The starting design was a nanobody that sat against a YCII-related domain-containing protein mainly through its CDR3 loop.

Target sequence: MARYMLSVHSREGEVREPPTEEEMQRSHAQLGVIEREMAAEGAWVFSARLHEAGTATVVRMSGDEVLTTDGPFAESKDHLGGFYLIEAADLDAALGWAAKVTAAIGVPIEVRPLAGFADEPRA

Starting nanobody: EVKLVESGGGLVQPGGSLRLSCAASGSISGFLAIGWYRQTPGKQRDLVADISRDGYTYYGDSVKGRFTISRDNTKNTVYLQMNSLKPEDTAVYYCYGAASIRFDYWGQGTQVTVSS

Numbering is sequential along each chain, not an antibody scheme. In CDR3, Ile101 packed against the target's strand residues Val8, Gly82, Phe83 and Tyr84, and Phe103 lay along the helix carrying target Met24 and Ser27. Binder Asp104 formed a salt bridge with target Arg49, while binder Arg102 sat near the like-charged target Arg16. All structures and outcomes here came from computational prediction, not from an assay.

## Step 1: CDR1 and CDR3

In terms of predicted binding, L32R+Y96F+I101Y+F103T made the binder inferior to the starting design. The variant could not be placed reliably. The swaps replaced Leu32, which had packed on target Ala48, and both Ile101 and Phe103, so disrupted hydrophobic packing was a plausible cause.

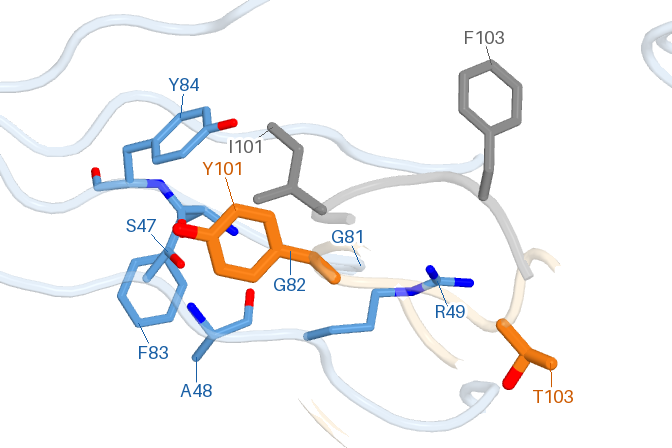
I101Y and F103T laid onto the earlier pose near target Arg49, Phe83 and Tyr84, with old side chains gray, new ones orange and target residues blue. Dashes in these pictures mark polar contacts in a single prediction; only those that persist from model to model count as bonds in the text.

## Step 2: Positions 99 to 102

Modeling suggested that, upon A99V+S100G+I101V+R102Y, the binder roughly retained its affinity. Binder Val101 kept isoleucine's partners, Val99 packed on target His28, and Tyr102 hydrogen-bonded to target Arg16. Gly100, however, lost the backbone hydrogen bond to target Arg49. Gains and losses may have cancelled, and the starting design stayed.

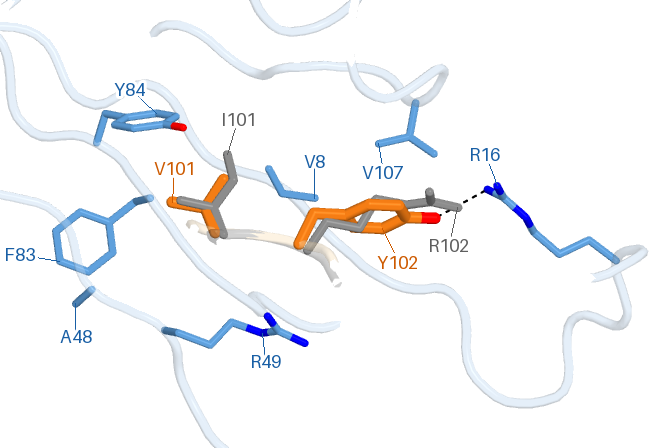
I101V and R102Y with target Val8, Arg16, Phe83 and Tyr84.

## Step 3: Position 102

Bearing R102Y alone, the binder was predicted to bind more strongly. Tyrosine kept the backbone bond to target Arg49 and the packing on target Ile105 and Val107, and added target Val8. Removing a positive charge near Arg16 while covering more hydrophobic surface probably helped. Binder Ala99 and Tyr105 also engaged target His28. This became the best design so far.

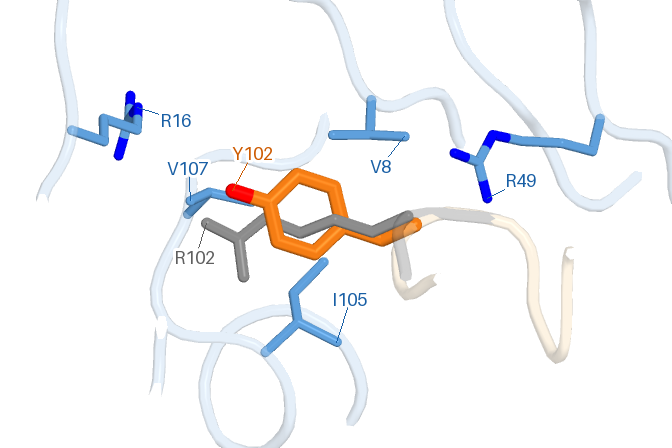
R102Y among target Val8, Arg16, Ile105 and Val107.

## Step 4: CDR2 and CDR3

With Y58E+A99N+S100D+Y102V introduced, the model showed looser binding. Binder Val102 still reached target Val8, but not Ile105 or Val107, and binder Leu47 and Asp50 let go of target His51. New polar contacts, including Asn99's hydrogen bond to target His28, apparently did not compensate.

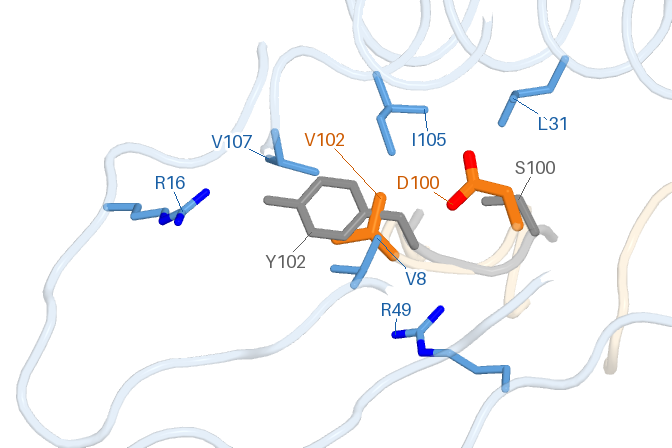
Y102V and S100D with target Val8, Leu31, Arg49 and Ile105.

## Step 5: Position 101

A single swap was made, I101S, and the predicted outcome was a steep decline. Serine still touched target Gly82 and Phe83 but lost Val8 and Tyr84. A small polar side chain probably left this hydrophobic patch underfilled.

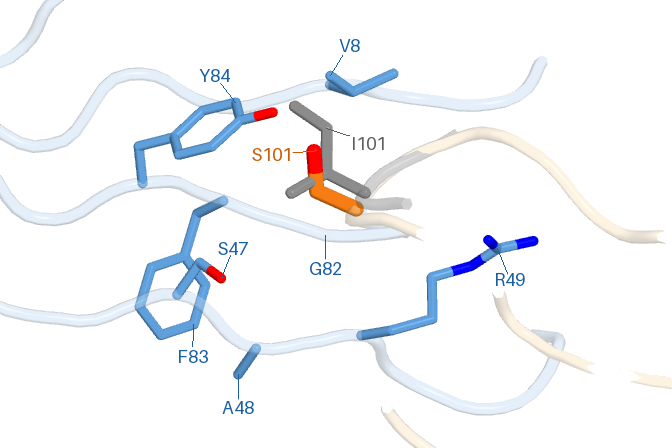
I101S facing target Val8, Gly82, Phe83 and Tyr84.

## Step 6: CDR1 and CDR3

For predicted binding, L32T+A99R+I101L+D104E made the binder superior to the best design so far. The pose shifted. Binder Arg99 packed on target His28 and Leu31, hydrogen-bonded to His28 and formed a salt bridge with Glu35, a good match for a long side chain with a charged tip. Leu101 traded target Gly82 for the target's own Val101, Glu104 kept the Arg49 salt bridge, and Thr32 made no lasting contact.

Binder Val2, Ser27 and Phe31 also gathered around target His28, while binder residues 100 and 102 gave up their backbone bonds to Arg49. No swap could take sole credit, and all four were carried forward alongside R102Y.

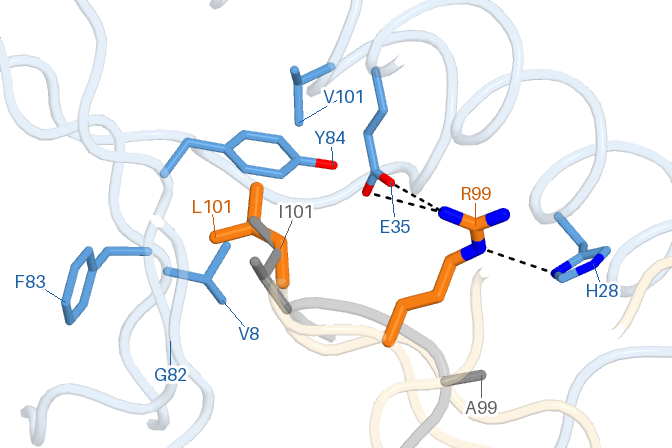
I101L and A99R with target Val8, His28, Glu35 and Tyr84.

## Step 7: Position 102

Modeling suggested that, upon Y102F, the binder lost much of its affinity. Tyr102 had been packing on target Val8 and Ser10, and phenylalanine gave no trustworthy pose. The hydroxyl had shown no hydrogen bond, so the contacts did not explain this drop.

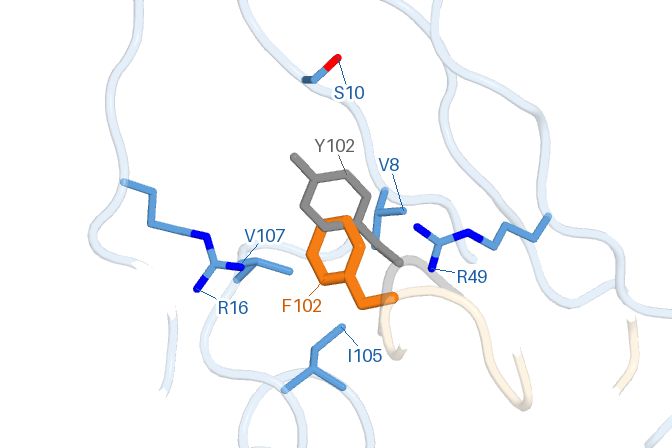
Y102F with target Val8, Ser10 and Arg16.

## Step 8: CDR1 and CDR3

Bearing F31L+A98Q+L101F+E104R, the binder was expected to bind far less strongly. No dependable pose emerged. Binder Arg104 would put a positive charge where glutamate had paired with target Arg49, and Phe101 might have crowded leucine's site, but neither swap was tested alone.

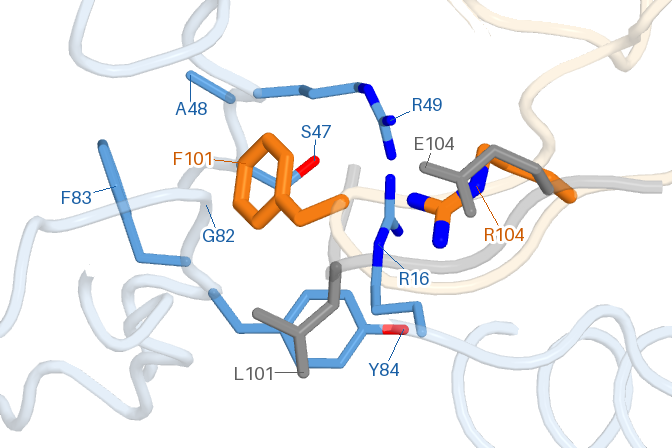
L101F and E104R laid onto the earlier pose near target Arg49, Phe83 and Tyr84.

## Step 9: CDR2 and CDR3

Introducing Y58L+R99Q+F103D+Y105W gave looser predicted binding. Binder Gln99 kept a hydrogen bond to target His28 but lost the Glu35 salt bridge. Asp103 also bonded to His28, but gave up phenylalanine's packing on target Met24, Ser27 and Leu31. The pose shifted and CDR1 left His28, suggesting that polar contacts were a poor substitute for covering this helix.

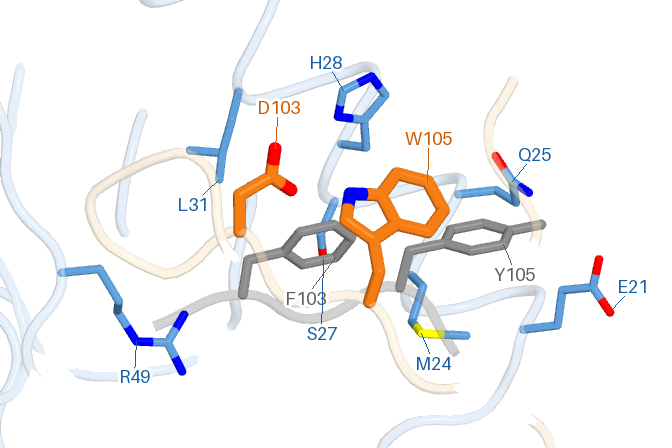
F103D and Y105W along target Met24, Gln25, His28 and Leu31.

## Step 10: CDR1 and CDR3

The binder received F31Y+A98W+R99M+E104A, and computed binding declined sharply. Uncharged Met99 and Ala104 could not form the salt bridges to target Glu35 and Arg49. The pose moved, and binder residues 2, 27 and 31 lost hold of target His28. Any of these losses could have contributed.

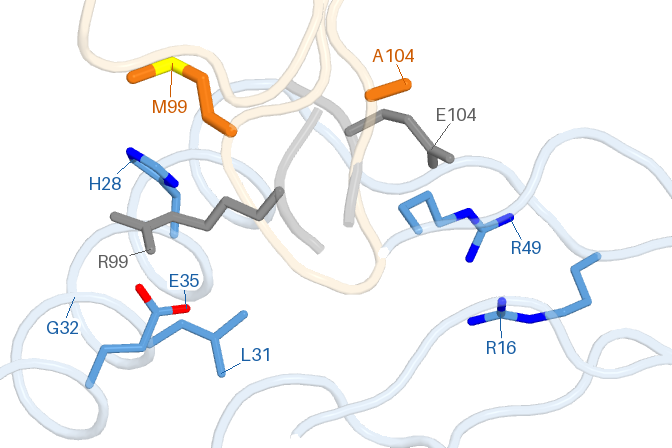
R99M and E104A with target His28, Glu35 and Arg49.

## Step 11: CDR1 and CDR3

In predicted binding, S27L+F31Y+S100Y+F103M left the binder far inferior to the best design so far. Both new CDR1 residues lost steady contact with the target. Binder Tyr100, perhaps too bulky for serine's place on target Ser47 and Ala48, lay against Glu35 instead. Met103 kept target Ser27 and Leu31 but missed Met24 and His28.

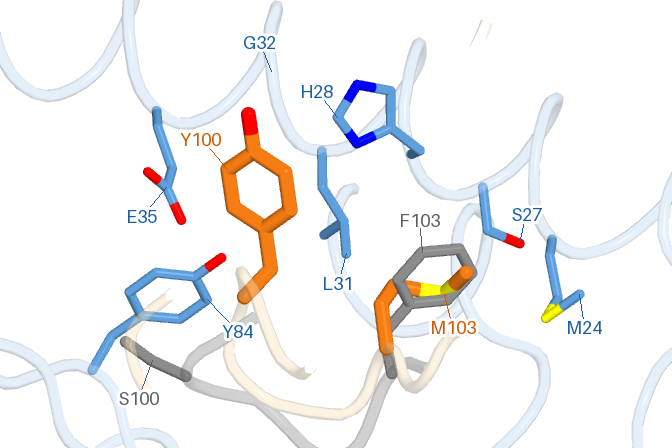
F103M and S100Y with target Met24, His28, Leu31 and Glu35.

## Step 12: Position 101

Modeling suggested that, upon L101V, the binder lost affinity. Valine kept target Phe83 and Tyr84 but no longer reached target Val8 or Val101. The pose shifted, pulling binder Val2 and Ser27 off His28. Valine had reached Val8 in step 2, so leucine's extra length seemed to matter in this particular pose.

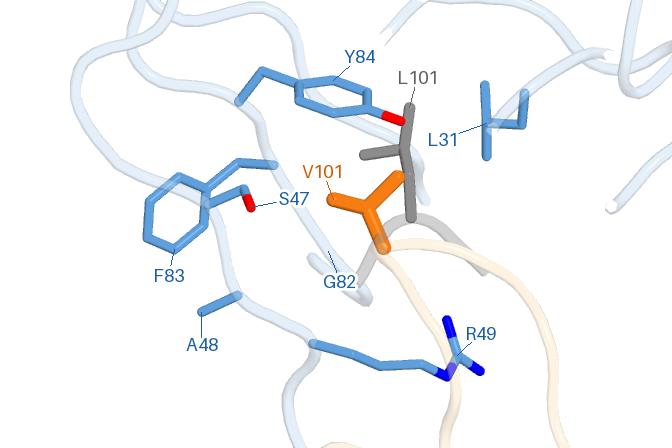
L101V beside target Gly82, Phe83 and Tyr84.

## Step 13: Position 104

Bearing E104Q, the binder was predicted to bind about as strongly as before. Glutamine lost the salt bridge but still packed on target Arg49, suggesting that the charge was dispensable here. Glu104 stayed in the best design so far.

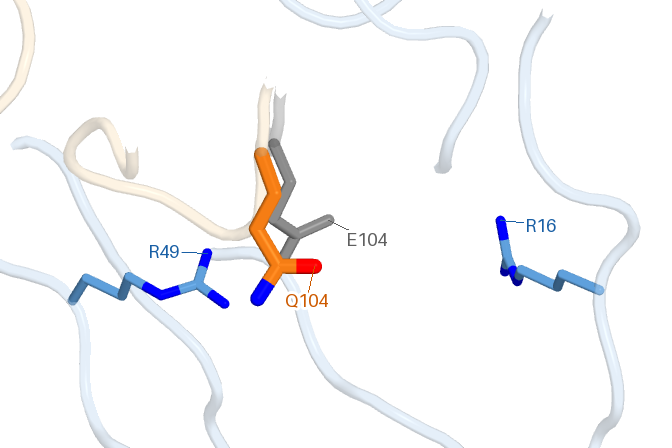
E104Q with target Arg16 and Arg49.

## Step 14: Position 102

With Y102L introduced, modeled binding held roughly steady. Leucine kept target Val8 and touched Gly81 instead of Ser10, while binder Tyr37 lost its hydrogen bond to target Glu52. Neither ring nor hydroxyl appeared essential, which left the phenylalanine result in step 7 unexplained. Tyr102 was kept.

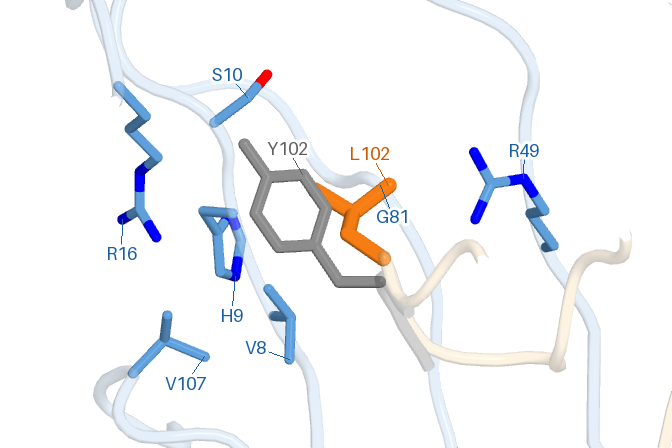
Y102L with target Val8, Ser10 and Gly81.

## Step 15: All three CDRs

The swaps F31D+D50S+Y58S+F103H were made, and the predicted outcome was a large decline. Binder Asp31 and Ser58 gave up aromatic packing on target His28 and His51, respectively. His103 kept only target Leu31 from phenylalanine's partners. New hydrogen bonds, from Ser50 to target His51 and from His103 to target Glu35, apparently could not replace that packing.

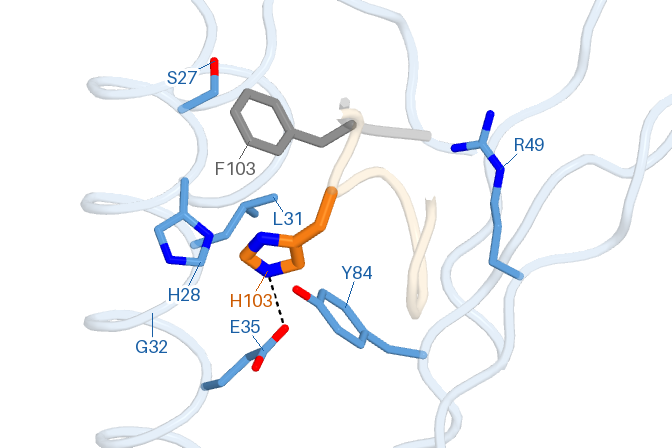
F103H near target Ser27, His28, Leu31 and Glu35.

## Step 16: CDR3

As far as predicted binding went, A98T+S100K+L101I+E104D made the binder inferior to the best design so far. Binder Lys100 formed a salt bridge with target Glu35 but left Ser47 and Ala48. Ile101 lost target Val101, while Asp104 still paired with Arg49. The pose shifted and binder Val2 and Ser27 released His28, which may have outweighed the new bridge.

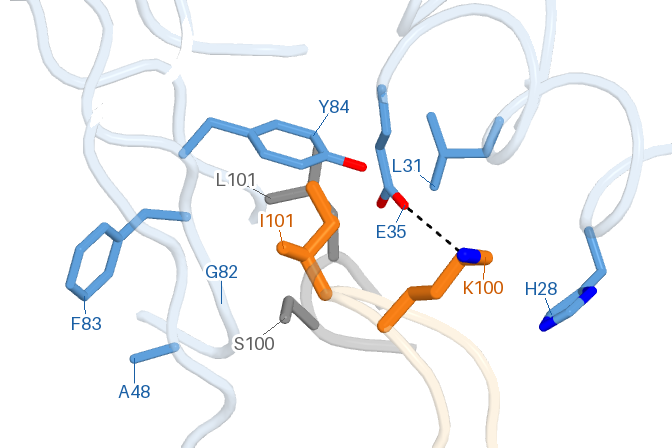
L101I and S100K with target His28, Glu35, Phe83 and Tyr84.

## Step 17: CDR2 and CDR3

Modeling suggested that, upon D50R+Y58S+S100Q+Y105K, the binder lost a great deal of affinity. Its placement was too uncertain to read new contacts. Binder Tyr58 had packed on target His51, Ser100 on Ser47 and Ala48, and Tyr105 on Met24 and Gln25, leaving several possible causes.

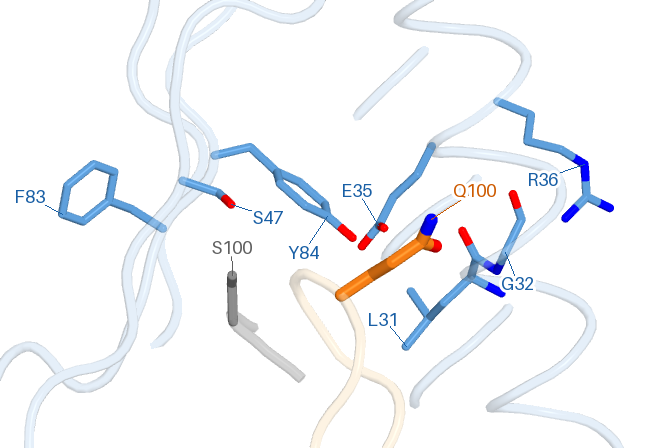
S100Q laid onto the earlier pose near target Glu35, Ser47 and Tyr84.

## Step 18: Position 100

Bearing S100T, the binder was expected to bind with about the same strength. Threonine, also small and hydroxyl-bearing, preserved the hydrogen bond to target Ser47 and the packing on Ala48. Added contact with Arg49 brought no clear benefit, so Ser100 stayed.

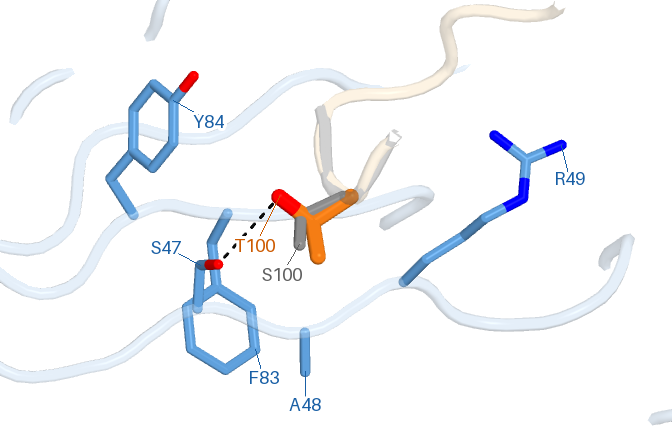
S100T against target Ser47, Ala48 and Arg49.

## The final design

The overall best came from step 6 and carried L32T+A99R+I101L+R102Y+D104E. It was predicted to bind far better than the start, although its modeled interface was only moderately confident.

Final nanobody: EVKLVESGGGLVQPGGSLRLSCAASGSISGFTAIGWYRQTPGKQRDLVADISRDGYTYYGDSVKGRFTISRDNTKNTVYLQMNSLKPEDTAVYYCYGARSLYFEYWGQGTQVTVSS

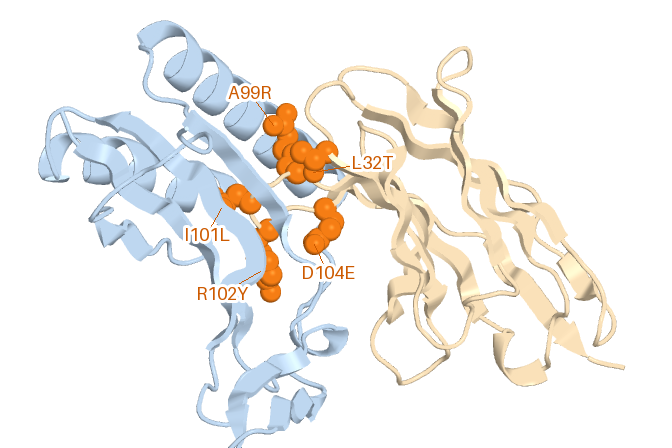
The final complex, with the target pale blue, the binder pale orange and side chains that differ from the start as orange spheres.

The predictions favored a CDR3 that covered both the target's strands and its His28 helix. Binder position 101 needed an aliphatic side chain against target Val8, Phe83 and Tyr84, with leucine beating valine in the final pose. At 102, tyrosine or leucine suited target Val8. Serine or threonine at 100 fitted target Ser47, and glutamate or glutamine at 104 lay well against Arg49.

Along the helix, the favored design had Arg99 reaching target Glu35, Phe103 and Tyr105 covering the stretch from Met24 to Leu31, and Phe31 on His28. Support for these was less direct, since none was swapped alone.

The single swaps to avoid were serine at 101, the starting arginine at 102 and, for unclear reasons, phenylalanine at 102. Combinations that traded aromatic packing for polar contacts, or pulled CDR1 away from target His28, also fared poorly in the predictions.